# A nanobody against a Desulfonatronospira response regulator receiver protein

Target sequence: MTTSQVLFISTEDHDEQVQNMLVDYGVQVTKISSMQELKEPETKGEYSIVFLDLDLPCVSNNSIYWLRKMTGQAWIIGLSSKRYHPELKESMRSDIFAVLGKPAHSRELQYCLHSLFDLQDG

Starting nanobody sequence: QVQLQESGGGLVQAGGSLRLSCAASGSSSIIFNMGWYRQAPGKLRELVAAIDLLGNTNYADSVKGRFTISRDNAKNTVYLQMNSLKAEDTAVYYCNARAARGRGREEYWGQGTQVTVSS

Computed backbone of the complex, before any changes:
């Protein structure tokens, strides 16, 4: 019935790998360049999963909390060039499901997607 | 529901080591974050270390370099290796787990295990 909505927030073109893998899940993908674009009518709404580029300058515990609220409690998968995010300790514990590298390792991405789509089925 | 069973606490001399374990049991939820918090008498509970599903870690500044958190996803068990222990590390250590259910987030706590560091 309802198609799952996936949001990609990134300024880079690294999303092709993720989009190709998402084809098998029958989801609709929206890509925006900043969190503020969620205020626009075309992007406003509920999302199941958000892929968030943690290297973006506006990323903080507060903006991630806002993002969770604005997307209807979406699960956030971080994409990052770094392995350690001390400024995001709170978000890493509560709002972020997992953090993937750039480029994402296919097996880790698959594990995250499988886990999250099983939650929706259960 | 998730139940957390802690083990490994005790009395140890300064400079010594302890390894804490926390096994999660229960069904149907994905435990996306596990960690350890501690509370000393008269102080607020504070984060010690946390680890996500893929092994990404966070540490309190006061334990970085001395403590190591790790996770065995097959056993749903988190470990805290505590080296170079100091008197300031004396506290009750609590296991924490955050579980996904649908869009819901659930938080679970262990009963706590006492760690006492003596001179």
């Amino acid at each position: 019935m309802t198609t799952s909505q996936v949001l990609f927030i990134s300024t880079e073109d690294h999303d092709e790998q993720v989009q190709n893998m998402l084809v098998d899940y029958g989801v609709q993908v929206t890509k925006i360049s900043s969190m503020q674009e969620l205020k626009e009518p075309e992007t406003k709404g509920e999302y199941s999963i958000v892929f968030l580029d943690l290297d973006l300058p506006c990323v903080s515990n507060n903006s991630i909390y806002w993002l969770r609220k604005m997307t209807g409690q979406a699960w956030i998968i971080g994409l990052s060039s770094k392995r350690y995010h001390p400024e995001l300790k709170e978000s890493m514990r509560s709002d972020i499901f997992a953090v993937l590298g750039k480029p994402a390792h296919s097996r880790e991405l698959q594990y995250c997607l499988h886990s999250l789509f099983d939650l929706q089925d259960g | 529901q998730v139940q957390l069973q802690e083990s490994g606490g005790g009395l140890v001399q300064a400079g010594g080591s302890l390894r804490l374990s926390c096994a999660a049991s229960g069904s149907s939820s994905i435990i996306f974050n596990m960690g350890w918090y501690r509370q000393a008498p008269g102080k607020l509970r504070e984060l010690v270390a946390a680890i996500d599903l893929l092994g990404n870690t966070n540490y309190a500044d006061s334990v970085k370099g001395r403590f190591t958190i790790s996770r065995d996803n097959a056993k749903n068990t988190v470990y805290l290796q505590m080296n170079s222990l100091k008197a300031e590390d004396t506290a009750v250590y609590y296991c924490n787990a955050r579980a996904a259910r649908g869009r819901g987030r659930e938080e679970y706590w262990g009963q706590g295990t006492q760690v006492t560091v003596s001179s």

The site on this receiver protein combines a hydrophobic surface around W75, F97 and V99 with a helical stretch carrying K89, R93 and S94. All structures and binding effects here are predicted, not measured. Residues are numbered sequentially along each chain, without an antibody numbering scheme. Substitutions are always in the binder, and each variant is compared with its parent, the best design so far.

## The CDR loops and the target's W75, R93 and F97

How should L53Q+R103W rank against the starting design in predicted binding? Far below it. Binder Q53 still meets target F97 and Y111, but brings a polar amide to those rings. Binder W103 lies against target S48, W75 and Q120, giving up the arginine's hydrogen bond to the G72 backbone. Either change could be responsible.

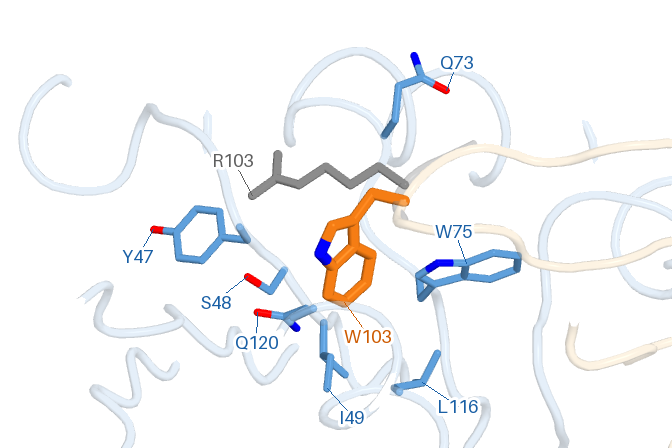
R103W is shown near target S48, W75 and Q120, with the old side chain gray, the new one orange and target residues blue. Here and below, any dashes link polar atoms that lie close in one sampled model; the text goes by what most predictions agree on, which may be fewer bonds.

What does N33H+R98Y do to predicted affinity? It raises it, and this variant becomes the parent. Binder positions 33 and 98 give up hydrogen bonds to the target backbone at M92 and R93, but both stay against R93. Tyrosine removes a positive charge from beside that arginine, a plausible benefit, although the substitutions are not tested separately.

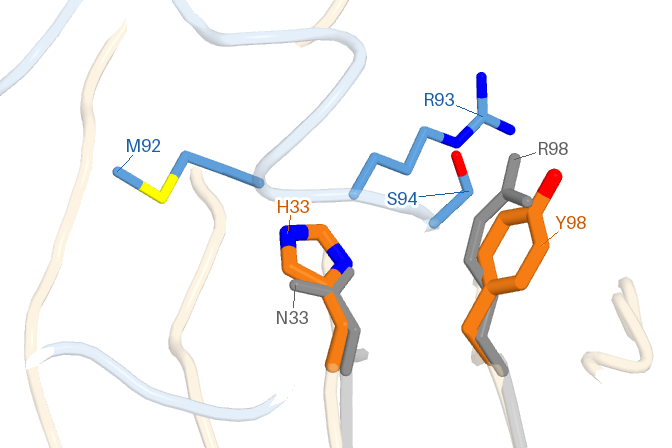
R98Y and N33H are shown with target M92, R93 and S94.

Does D52A+L54Y+G102S+R103E improve the modelled fit? No, binding worsens greatly, and no reliable arrangement of the complex emerges. In the parent, binder L54 nestles among target A98, L100, E108, Y111 and C112, while R103 forms a salt bridge with target E46. Crowding by tyrosine and charge reversal at 103 are both suspects.

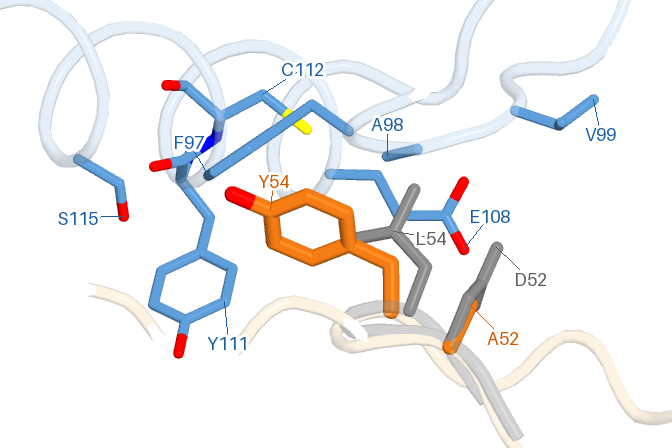
L54Y and D52A are overlaid on the parent's pose near target A98, V99 and E108.

Does A100R+R103P sacrifice predicted binding strength? Yes, a great deal. Binder R100 keeps contact with target W75 and L119 and adds a hydrogen bond to the S115 backbone. Proline at 103, however, loses the links to target E46, Y47 and G72, and binder G102 loses its backbone bond to W75. The loop may be less well anchored.

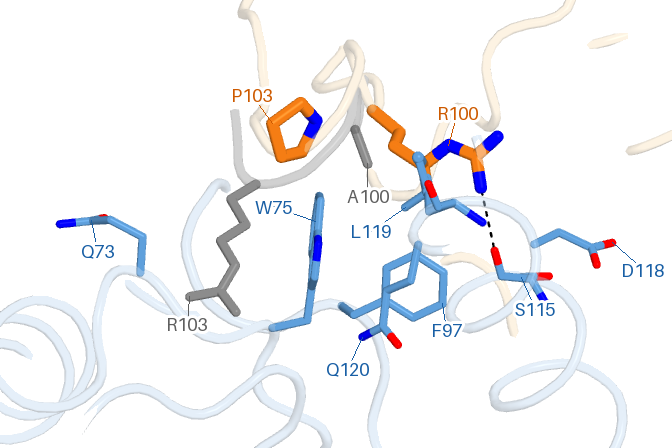
A100R and R103P are shown near target W75, S115 and L119.

Is G104D+E107M tolerated without loss of predicted affinity? No, affinity is lost. Binder position 104 only grazes target W75, before and after. Methionine cannot keep the salt bridge from binder E107 to target R93, which may contribute, and binder N58 also parts from target Y84.

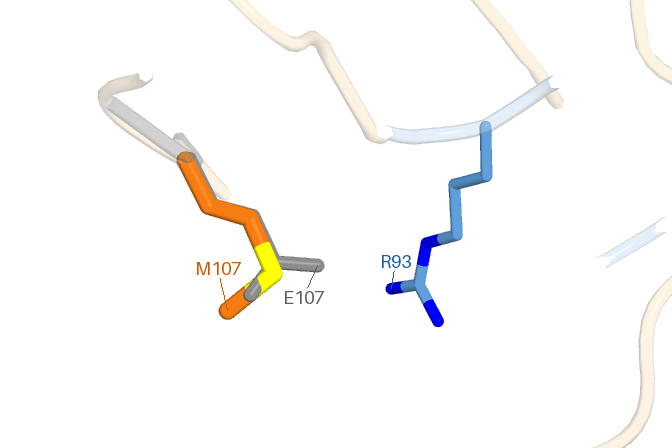
E107M is shown with target R93.

## CDR1 and the neighbouring loops

Would I31P+H33N+N56D+G104N be expected to lose grip on the target? Yes, its grip loosens greatly. Binder N33 regains its hydrogen bond to the target's M92 backbone, but D56 loses the one N56 made to V99. Binder R105 also lets go of target Q73 and A74. Positions 31 and 104 make little contact, though proline could reshape CDR1.

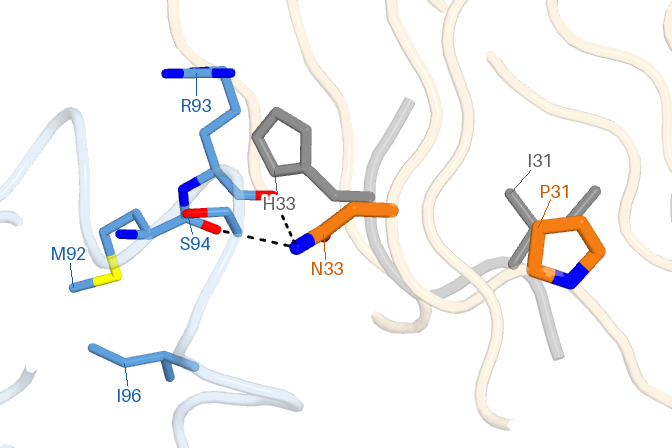
H33N and I31P are shown near target M92, R93 and I96.

Where does I30L+L53R+L54Y+R103K rank in predicted binding? Far below the parent, with no dependable placement on the target. In the parent, binder I30, L53 and L54 cover the target's hydrophobic surface, including F97 and Y111. Added charge and bulk may disrupt that cover, and lysine has fewer hydrogen-bond donors than R103.

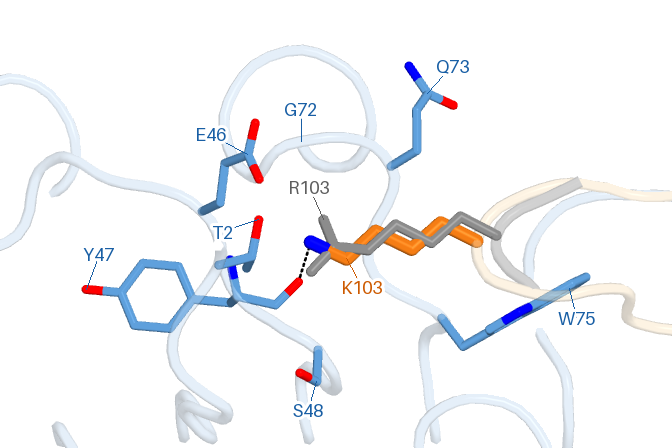
R103K is shown near target E46, Y47 and G72.

What does I30V+H33N do to computed affinity? It leaves it about the same, so the parent stays. Binder V30 still reaches target F97 and L119 and adds S115, while N33 bonds to the M92 backbone and stays against R93. Histidine at 33 therefore seems dispensable, hinting that Y98 mattered more in the earlier gain.

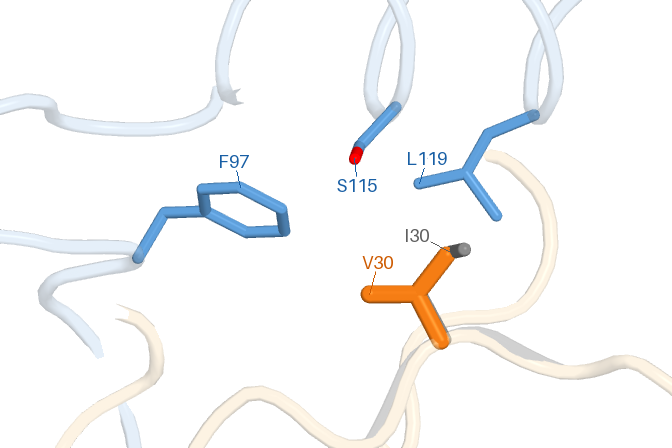
I30V is shown with target F97, S115 and L119.

Does F32W+L54F improve predicted complementarity? No, binding becomes much worse. Binder W32 keeps target W75, S94 and F97 and hydrogen-bonds to the I96 backbone, while F54 retains all of the leucine's neighbours. The contacts do not explain the loss, though the larger rings may fit poorly.

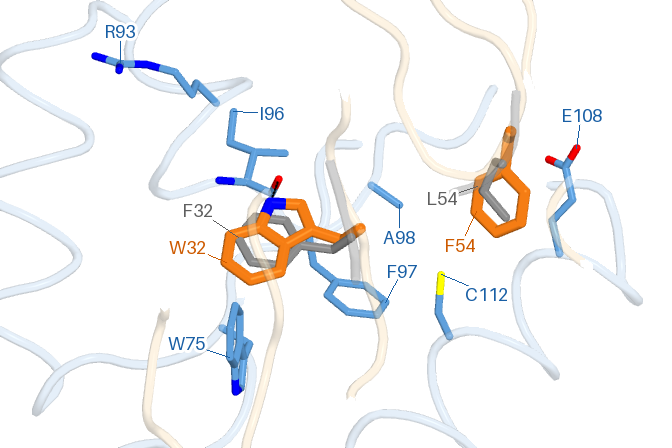
L54F and F32W are shown near target W75, F97, A98 and E108.

## The target's basic residues R68 and K89

Does G104N+R105N sacrifice modelled binding strength? No, strength improves, and both substitutions are carried forward. Binder R105 sat close to the like-charged target R68. Neutral N105 trades hydrogen bonds to the Q73 and A74 backbone for one to S94, and binder R103 gains a backbone bond with R68. Since N104 hardly touches the target, relief of repulsion is a reasonable explanation.

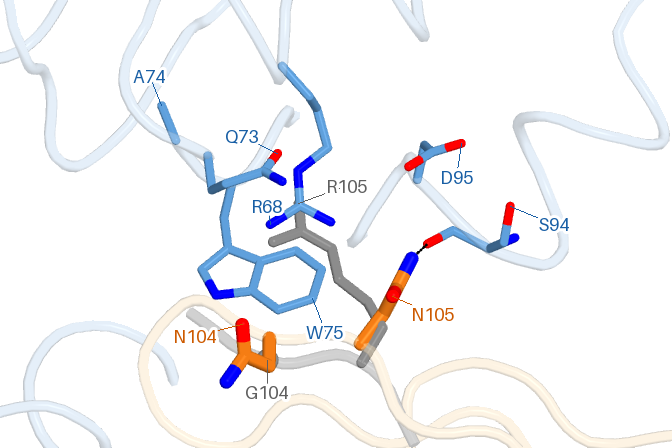
R105N and G104N are shown near target R68, W75 and S94.

Is D52G+N56V+N58D+E106V tolerated without loss of predicted affinity? Yes, affinity even improves, making this the new parent. Binder D58 forms a salt bridge with target K89, which N58 only brushed. Binder V56 exchanges a hydrogen bond to target R83 for nonpolar contact with V99. Positions 52 and 106 have no persistent partners, and no single change can be credited.

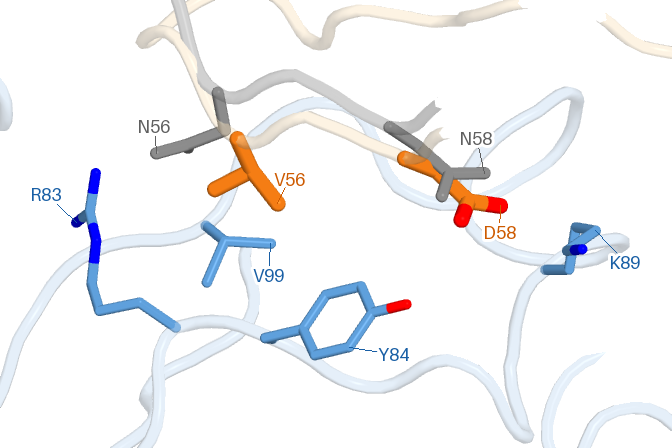
N56V and N58D are shown with target R83, Y84, K89 and V99.

## Binder position 98 and the target's R93

Would D58L+Y98D be expected to lose its grip? Yes, severely, and the complex cannot be placed with confidence. Leucine cannot keep the salt bridge to target K89, and aspartate removes the ring lying against target R93 and S94. An acid near that arginine evidently does not rescue the pair.

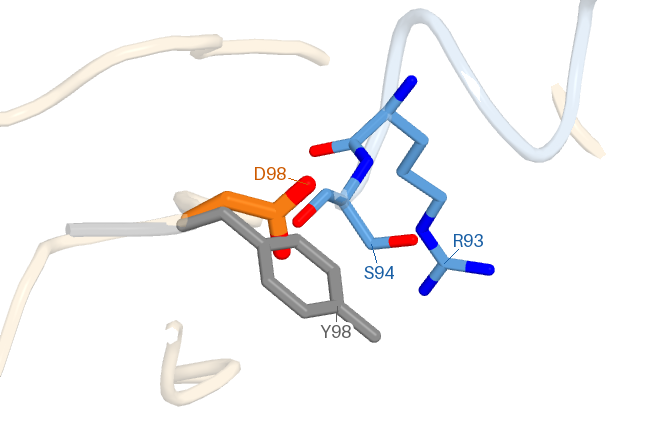
Y98D is overlaid on the parent's pose beside target R93 and S94.

How should Y98G+N105D rank in computed binding? Far below the parent, again without a trustworthy bound structure. Glycine removes the side chain that covered target R93 and S94. Aspartate lacks the amide donor with which binder N105 probably bonds to the S94 backbone, so both changes may weaken the same patch.

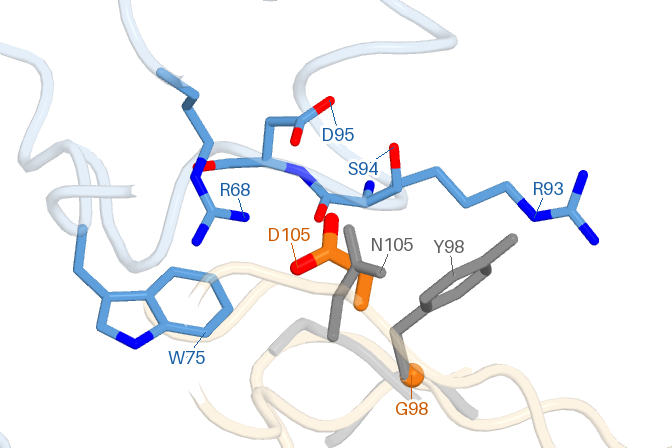
N105D and Y98G are overlaid on the parent's pose near target R68, R93 and S94.

What happens to predicted affinity with H33R+Y98F? It falls sharply. Binder F98 keeps the tyrosine's contacts, and R33 stays against target M92 and R93 while adding a hydrogen bond to the M92 backbone. No lost contact accounts for the drop. Positive charge beside R93 or the missing hydroxyl might.

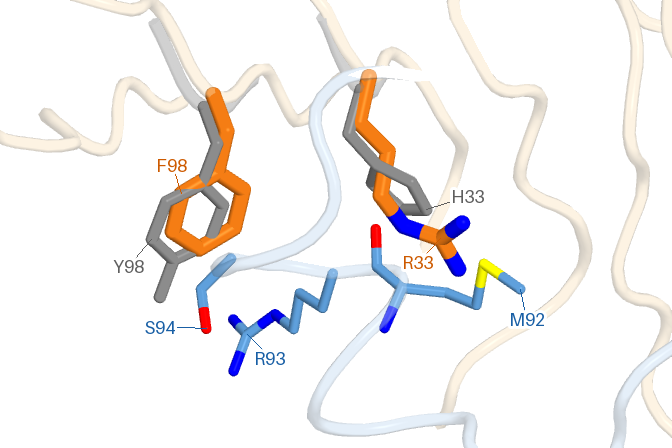
H33R and Y98F are shown with target M92, R93 and S94.

Does Y98H+G102Y improve the modelled fit? No, binding is about unchanged, and the parent is kept. Binder H98 rests against target R93 and bonds to its backbone, while Y102 keeps the backbone bond to target W75 and reaches Q120. These gains may offset the lost links from binder Y37 and E107 to R93 and from N105 to S94.

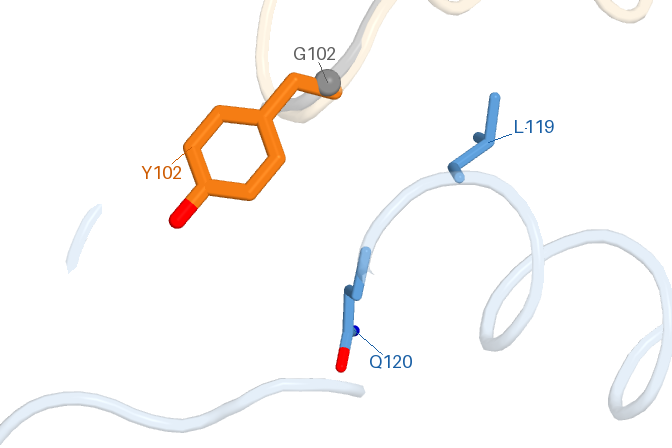
G102Y is shown with target L119 and Q120.

## The hydrophobic surface around target F97 and A98

Does I30F+Y98K+A100Y+R103N sacrifice predicted strength? Yes, heavily, leaving no credible docked structure. Large rings replace binder I30 and A100, which both adjoined target F97. Lysine returns positive charge to the vicinity of target R93, and asparagine probably cannot span the distance from 103 to the target's Y47 and G72. Their effects cannot be separated.

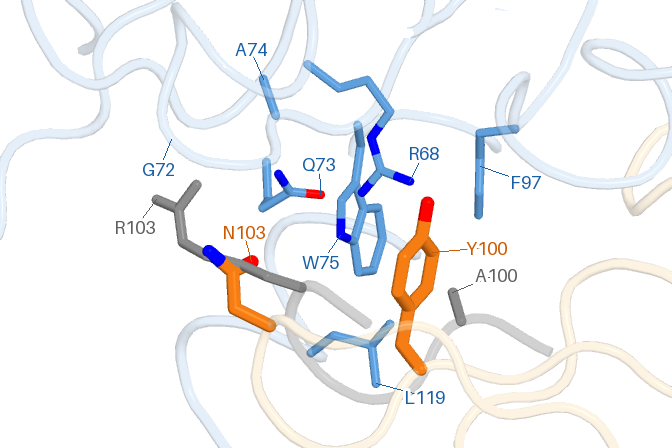
R103N and A100Y are shown near target G72, W75 and F97.

Is F32N+E107L tolerated without loss of computed affinity? No, much is lost, and the binder shifts position. Binder F32 lay against target W75, S94, I96 and F97, whereas the small, polar N32 keeps only F97. Leucine at 107 forfeits the salt bridge to target R93, and the one between binder D58 and target K89 disappears too.

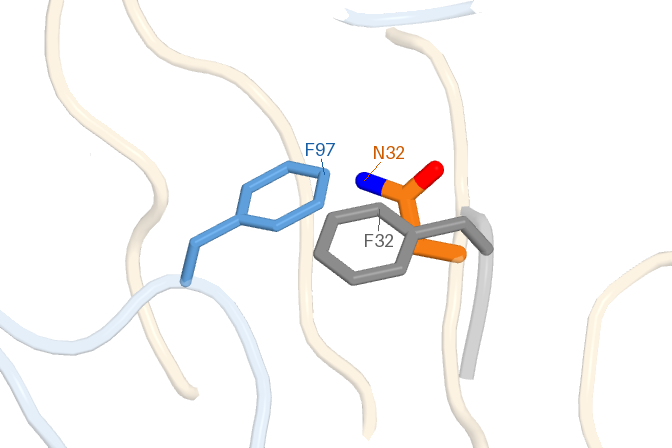
F32N is shown beside target F97, with the parent laid onto the variant's pose.

Would L54Y+T57S be expected to lose grip on the target? Yes, by a wide margin, with no convincing binding arrangement. Binder L54 sat against target A98 and E108, while T57 only skimmed Y84. Every variant with a ring at 54 fares badly, suggesting limited room there, although each carries other substitutions.

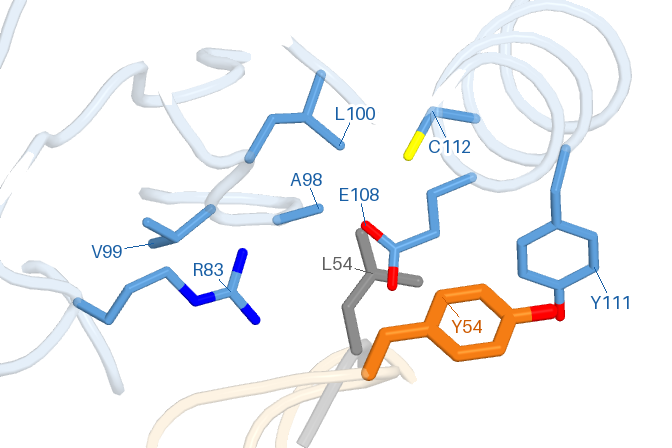
L54Y is overlaid on the parent's pose near target A98, E108 and Y111.

## The whole interface

The best design carries N33H+D52G+N56V+N58D+R98Y+G104N+R105N+E106V. It is predicted to bind far better than the starting design, through a confidently modelled interface.

Final sequence: QVQLQESGGGLVQAGGSLRLSCAASGSSSIIFHMGWYRQAPGKLRELVAAIGLLGVTDYADSVKGRFTISRDNAKNTVYLQMNSLKAEDTAVYYCNAYAARGRNNVEYWGQGTQVTVSS

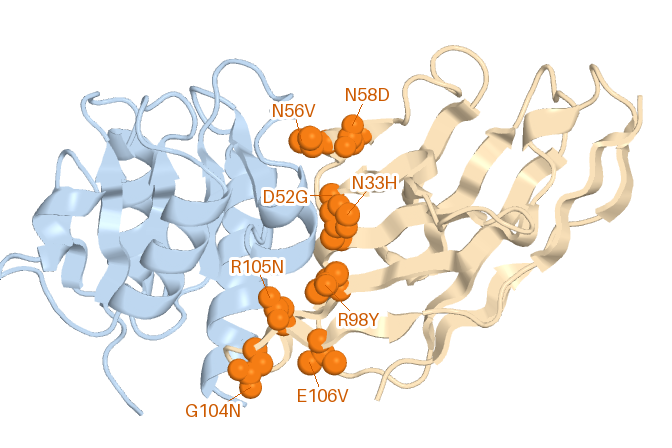
The final complex is shown with the target pale blue, the binder pale orange and side chains that differ from the start as orange spheres.

The predictions favor well-sized nonpolar side chains over the target's W75, F97, A98, V99 and Y111: isoleucine or valine at binder 30, phenylalanine at 32, leucines at 53 and 54, valine at 56 and alanine at 100. Around target R93 and S94, they favor tyrosine or possibly histidine at binder 98, histidine or asparagine at 33 and asparagine at 105, supported by Y37 and E107. Binder D58 complements target K89, G102 bonds to W75 through its backbone, and R103 reaches the target backbone at Y47 and G72.

They disfavor rings at binder 54, polar replacements at 32 or 53, loss of R103, and positive charge at 33, 98 or 105, next to the target's arginines. Because every variant combines substitutions, these preferences are inferred from groups of changes and remain uncertain for any single position.